A binder for the anaerobic ribonucleoside-triphosphate reductase-activating protein from Bacillota faced a problem of mixed chemistry. The site was built largely from loops, in which aliphatic and aromatic side chains lay among acidic and basic ones, so covering a nonpolar patch often meant approaching a charge.

The target sequence was: MRLSGIIDESIVDGPGIRMTIFFQGCTHNCYKCHNPETHSFTGGKEYDLEYVDKKLADSPYLDGVTFSGGDPLDNPESALEIAKLVKEKYNLNLWIYTGYTFEEILEKSKNNKIYLDIFSLTDVLVDGPFVNNLRDLSLLYRGSTNQRIIDVKQSLKTNSIVTLNY

The starting design, an 82-residue minibinder, was: RKRFYLVDRLSNSVVVAIDEGGALEFFEQDGRLYVRQAGIIPTPFTRELAEELGLDDEEFEDLLDIIAENSPEAREVVAELR

Backbone model:
């Protein structure tokens, strides 16, 4: 699987101490994704699931795992494999950052079940592209004001968008 | 003038809050200082980026002081950025 990198411990990508996994690849017009200055984190490396498994095993202090980077949902097979590891083996809270909207992912799921499989393992989705003109340093767990912090399970249950406040 | 507060020292990073708002994560890698905001891939921290973030020269220096005081790994890179 292709990842841009792993940050072993972070407190900026969701509550508590989290491992952040940066996925390689993005189809969005993200200002920083196309900036050459960020390429040490945008140039992917081949990681296997065993490597991620070992890092999680060595990290009993984690409150959760966050998927970020390019867009995890542009490599849904890898995202699902790691999500299963996170939730089924380690029972950790899972946050996913995506440039898609929740509604767009539901639409994609009509033609590919994998997206609902991922959502079934996802606690929180932070949806919407980072928009530099809307950047706001005062936001917790979001980079720009257009993004939403969505309780995935509750939103699926109620068939409406349920957001979380921080 | 913005105020910066050390939020935490993690194993390879320093997290700094800006006023009572969100936090920025800083870490050194391969001779560069990186900064990140929630959900954003790490970006080299430079004076140009600091200006994009709305920091003036004094704020930039204050931030570098906190980073250098709390990350021995970043001291050389911080000195180069001053």
């Amino acid at each position: 699987m292709r990842l841009s990198g792993i940050i072993d411990e972070s407190i900026v990508d969701g509550p508590g101490i989290r491992m952040t996994i940066f996925f390689q690849g993005c189809t969005h017009n993200c200002y920083k994704c196309h900036n050459p200055e960020t390429h040490s984190f945008t140039g992917g490396k081949e990681y296997d699931l065993e490597y991620v498994d070992k890092k999680l095993a060595d990290s009993p202090y984690l409150d959760g795992v966050t998927f970020s980077g390019g867009d995890p949902l542009d490599n849904p097979e890898s995202a699902l494999e790691i999500a299963k590891l996170v939730k089924e083996k380690y029972n950790l809270n899972l946050w996913i950052y995506t440039g898609y909207t929740f509604e767009e992912i539901l639409e994609k799921s009509k033609n590919n079940k994998i997206y609902l499989d991922i959502f079934s393992l996802t606690d929180v989705l932070v949806d919407g592209p980072f928009v530099n003109n809307l950047r706001d340093l005062s936001l917790l767990y979001r980079g720009s004001t257009n993004q939403r912090i969505i309780d995935v399970k509750q939103s699926l249950k109620t068939n409406s968008i349920v957001t979380l406040n921080y | 003038r913005k105020r910066f507060y050390l939020v935490d020292r993690l194993s390879n990073s320093v997290v700094v809050a800006i006023d009572e708002g969100g936090a920025l994560e800083f870490f050194e890698q391969d001779g560069r200082l990186y900064v990140r905001q929630a959900g954003i891939i790490p970006t080299p921290f430079t004076r140009e980026l600091a200006e994009e973030l709305g920091l003036d020269d004094e704020e930039f220096e204050d931030l570098l002081d906190i980073i250098a005081e709390n990350s021995p790994e970043a001291r050389e890179v911080v000195a180069e950025l001053r």

All structures were computed, and every effect was judged by comparing modelled interfaces, with nothing measured.

At the outset, the binder's strands lay against the target's Glu9 to Asp13 and Leu137. A binder loop, residues 37 to 44, reached the target's Phe22, Phe41, Phe130 and Tyr141, while a helix met the target's Arg135.

In the first round, Thr43 to Tyr with Leu53 to Lys was predicted to diminish binding. No reliable bound arrangement emerged. Loop residue Thr43 had only grazed the target, whereas helical Leu53 had rested on the target's Arg135 and Leu137. Lysine may have been repelled by that arginine, though tyrosine could share the blame.

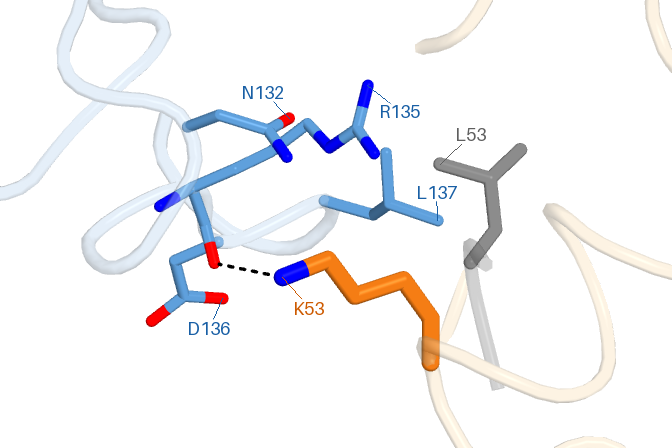
Leu53 to Lys near target Arg135 and Leu137, with the old side chain gray, the new one orange and target residues blue. Throughout, dashed lines are the polar contacts of just the one model drawn; only those that persist from model to model count as bonds in the text.

Asp8 to Val in the first strand and Ala38 to Leu in the loop sharply decreased predicted affinity. The model could not place this binder with confidence. Asp8 had made little contact, but Ala38 had nestled against the target's Tyr141 and Arg142, perhaps with no room for leucine.

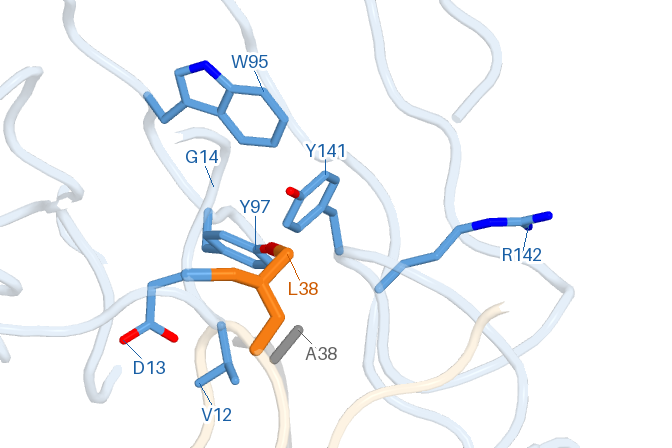
Ala38 to Leu beside target Tyr141 and Arg142.

Combining Asp8 to Lys with Arg36 to Pro was expected to reduce affinity greatly, and the complex was again uncertain. Arg36, in the fourth strand, had touched the target's Ile7 and Phe22, hydrogen-bonded to its Ser10 and paired with its Asp13. Proline, lacking a backbone NH, may have distorted the strand.

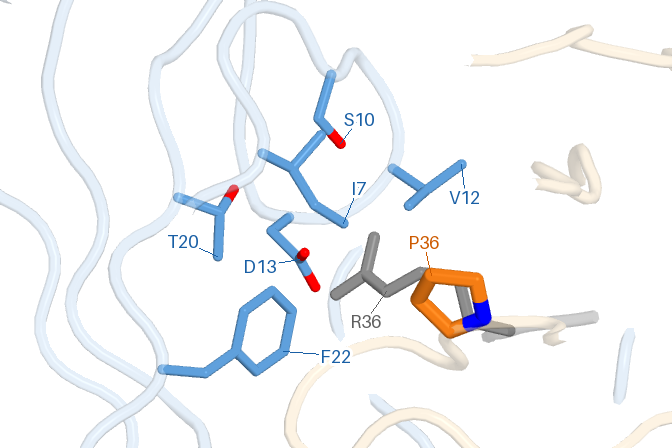
Arg36 to Pro near target Ile7, Ser10, Asp13 and Phe22.

The fourth round, Ala38 to His with Ile41 to Val, was predicted to be very harmful. It yielded no trustworthy complex. Histidine again added bulk at position 38, suggesting crowding, although valine also shortened a loop side chain that had packed on the target's Phe22 and Phe41.

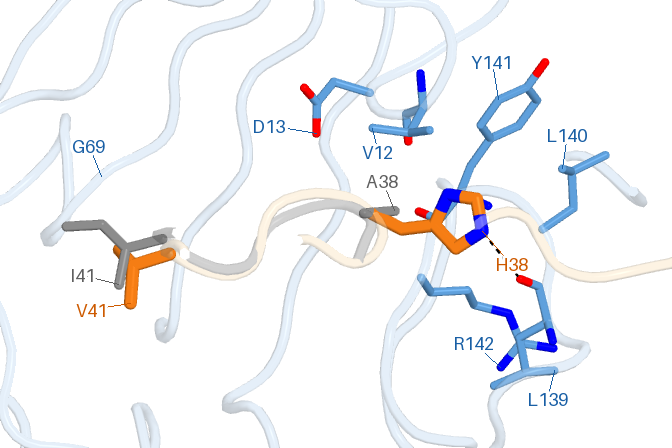
Ala38 to His and Ile41 to Val, with target Gly69, Tyr141 and Arg142.

Predicted affinity increased with the loop mutations Gln37 to Glu and Ile40 to Gln. Glu37 replaced hydrogen bonds to the target's Arg135 and nearby backbone with a salt bridge to that arginine. Charge pairing plausibly outweighed the losses, for Gln40 only brushed the target's Phe130, where isoleucine had packed, and a backbone hydrogen bond disappeared elsewhere. This design became the current lead.

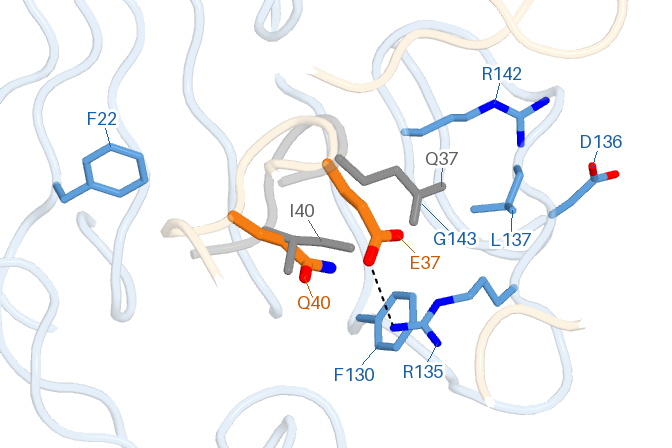
Gln37 to Glu and Ile40 to Gln near target Arg135 and Phe130.

On its own, Leu53 to Met was expected to enhance affinity, and it was carried forward. Methionine kept the contacts with the target's Arg135 and Leu137, and the binder's Leu55 now reached Leu137 too. A flexible, uncharged chain apparently suited this surface.

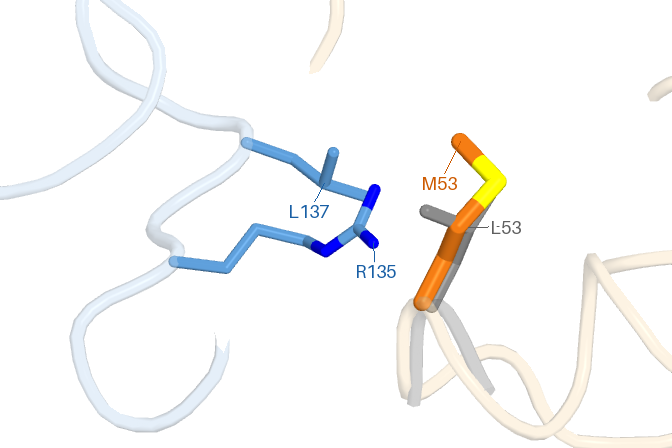
Leu53 to Met against target Arg135 and Leu137.

Ala23 to Leu and Tyr34 to Trp were together predicted to boost binding, and both were kept. In the third strand, alanine had scarcely reached the target's Val12 and Leu140, whereas leucine packed on both. That nonpolar filling was the likelier cause, since Trp34, in the fourth strand, had no persistent partner at this stage.

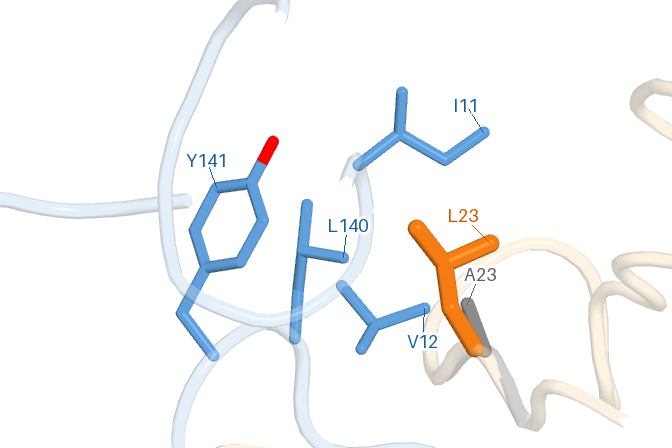
Ala23 to Leu beside target Val12 and Leu140.

In round eight, Asp19 to Ser with Glu52 to Leu left predicted affinity essentially unchanged. Loop position 19 hardly engaged the target in either form. In the helix, position 52 exchanged contacts with the target's Asn132 for a backbone hydrogen bond to its Arg135, seemingly an even trade. The current lead stayed.

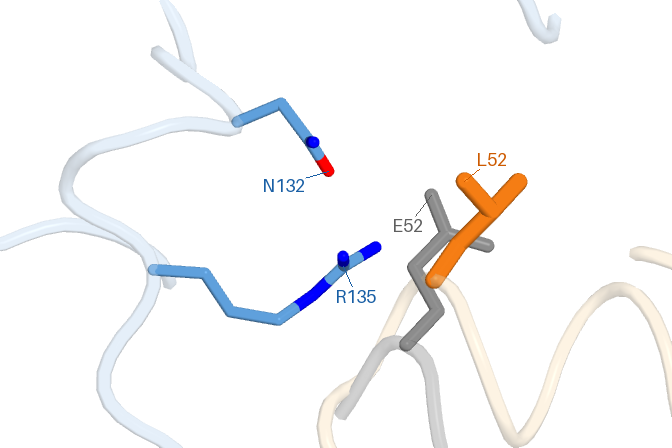
Glu52 to Leu near target Asn132 and Arg135.

Gly22 to Leu, Leu23 to Ile, Arg36 to Asp and Leu49 to Arg were jointly predicted to diminish binding severely. The first two still packed on nonpolar target residues. However, Asp36 faced the target's Asp13, turning a salt bridge into a like-charge encounter, and helical Arg49 approached the target's Lys32 and Arg135. Repulsion probably dominated, and the binder's Met53 also lost its contacts.

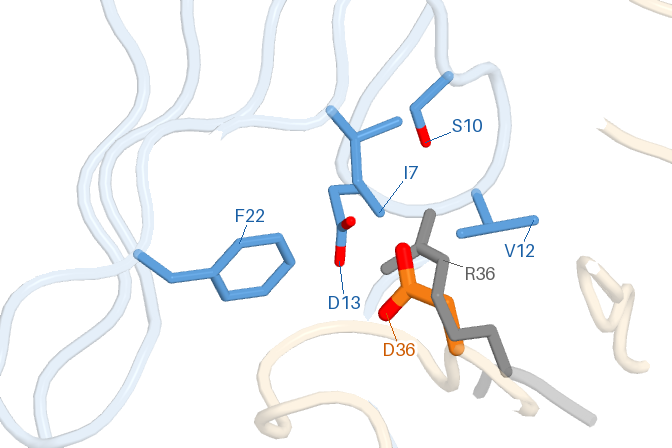
Arg36 to Asp near target Asp13.

Asp19 to Glu with Arg36 to Leu was predicted to be harmless but no improvement, and was not retained. Glu19 found no lasting partner. Leu36 gave up arginine's polar bonds and settled on the target's Val12 and Phe22, while the binder's Leu10 and Ser11 gained contacts. The salt bridge to the target's Asp13 therefore seemed dispensable.

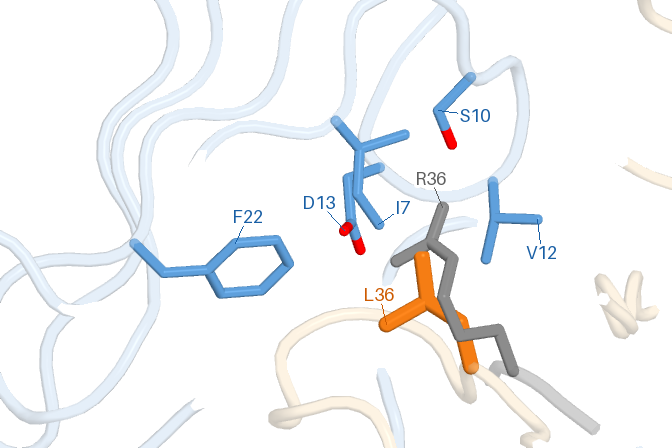
Arg36 to Leu beside target Val12 and Phe22.

Round eleven brought Asp8 to Arg, Ile18 to Leu, Arg36 to Ala and Leu49 to Met, a set predicted to be helpful. Arg8 packed on the target's Ile11, which aspartate had only skimmed, and Leu18 preserved the second strand's contact with the target's Leu137. Ala36 and Met49 made little contact, while the binder's Leu10 and Ser11 gained a hold on the target's Glu9 and Ser10. Closer seating of this edge may have helped, but no mutation could be singled out. All four entered the current lead.

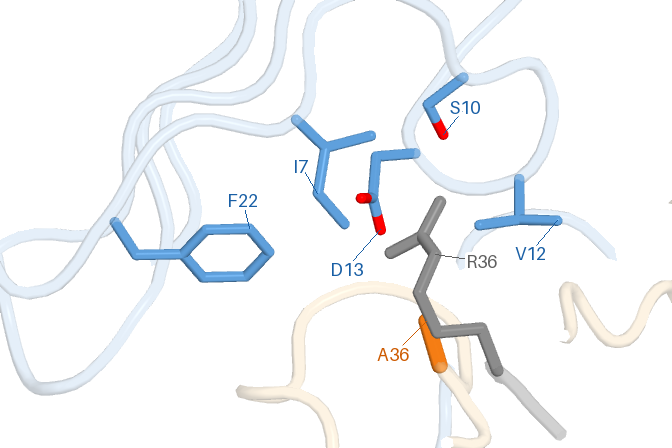
Arg36 to Ala near target Val12 and Asp13.

Trp34 to Phe made no appreciable difference to predicted affinity. Tryptophan by now lay on the target's Ser40 and Phe41, and phenylalanine did the same, so either ring seemed adequate. Tryptophan remained.

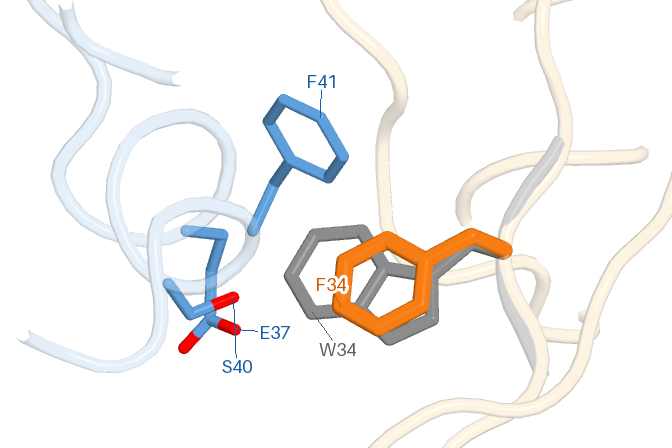
Trp34 to Phe against target Ser40 and Phe41.

Predicted affinity decreased with Leu10 to Arg and Gln40 to Glu. Arg10 formed a salt bridge with the target's Glu9, but leucine's packing and the neighboring Ser11 hydrogen bonds were lost. Gln40 had come to hydrogen-bond with the target's Lys32, whereas glutamate kept only the contact with its Phe130. Complementary charge apparently did not repay the lost fit.

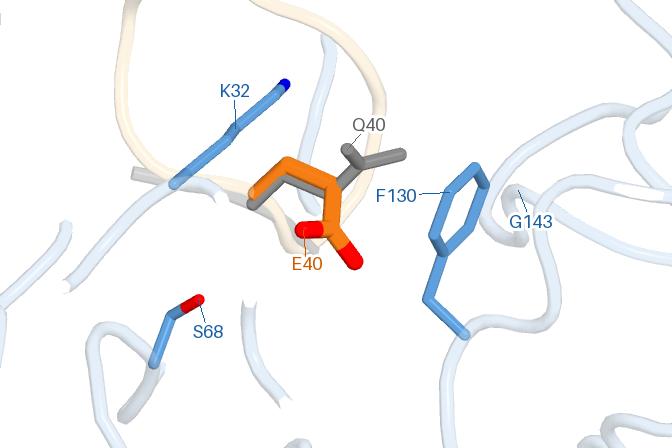
Gln40 to Glu near target Lys32 and Phe130.

Next, Glu25 to Trp with Ala36 to Met was expected to reduce affinity. Both larger side chains reached the target's Ile7, but the third strand lost Glu25's hydrogen bond to the target's Ser10, and the binder's Leu10 and Ser11 lost contacts. The added bulk may have displaced the first strand.

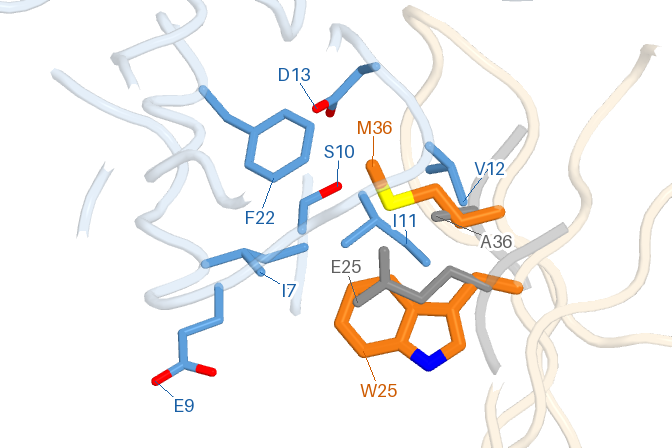
Glu25 to Trp and Ala36 to Met near target Ile7, Ser10 and Phe22.

Leu24 to Phe with Ile41 to Ser was predicted to be harmful. Phe24, in the third strand, gained packing on the target's Leu137, but small, polar serine could not replace isoleucine against the target's Phe22 and Phe41. Uncovering those rings was a plausible cost, as was the loss of the binder's Glu25 contacts.

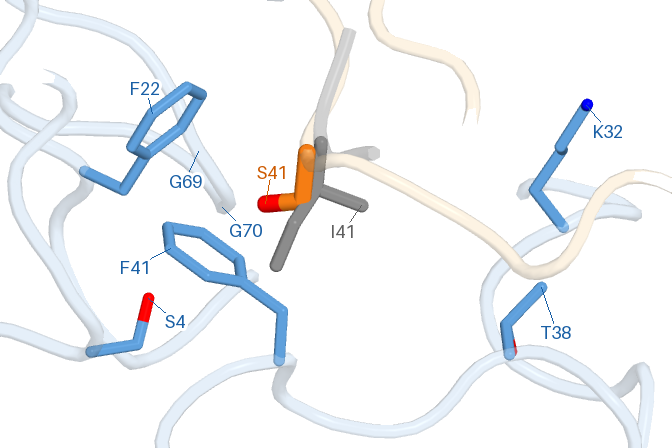
Ile41 to Ser near target Phe22 and Phe41.

The binder mutations Glu37 to Asp and Pro44 to Ala lowered predicted affinity. Glutamate had bridged the target's Lys32 and Arg135, while aspartate, one methylene shorter, paired with neither. Alanine also gave up proline's packing on the target's Glu37. Reach seemed to matter as well as charge, although the two mutations were not separated.

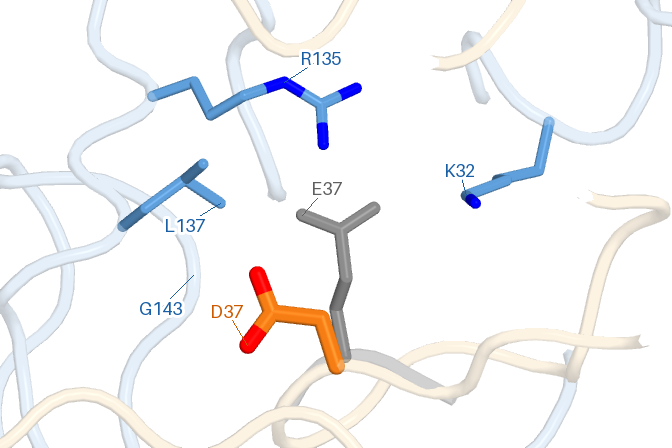
Glu37 to Asp near target Lys32 and Arg135.

The best design overall was that of round eleven, with a confidently modelled interface and predicted affinity far above the start. It carried Arg8, Leu18, Leu23, Trp34, Ala36, Glu37, Gln40, Met49 and Met53.

Its sequence was: RKRFYLVRRLSNSVVVALDEGGLLEFFEQDGRLWVAEAGQIPTPFTREMAEEMGLDDEEFEDLLDIIAENSPEAREVVAELR

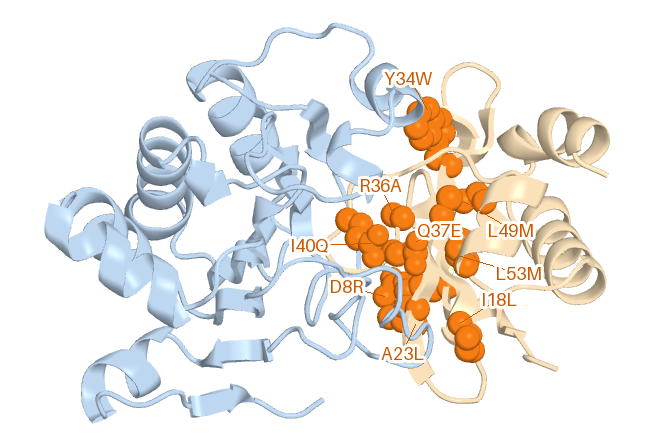
The final complex, with the target pale blue, the binder pale orange and side chains differing from the start as orange spheres.

The predictions favored a binder with glutamate at 37, long enough to reach the target's Lys32 and Arg135, followed by small Ala38, neutral Gln40 and nonpolar Ile41 against the target's Phe22 and Phe41. They also favored leucine at 23 on the target's Val12 and Leu140, methionine at 53 on its Arg135 and Leu137, and an aromatic ring at 34. Leu10, Ser11 and Glu25 appeared worth preserving along the target's Glu9 and Ser10, while position 36 could be small and uncharged.

Changes to avoid, all inferred from combined mutations, were bulk at 25 or 38, a shorter side chain at 37 or 41, proline or aspartate at 36, and positive charge at 49 or 53 beside the target's Arg135.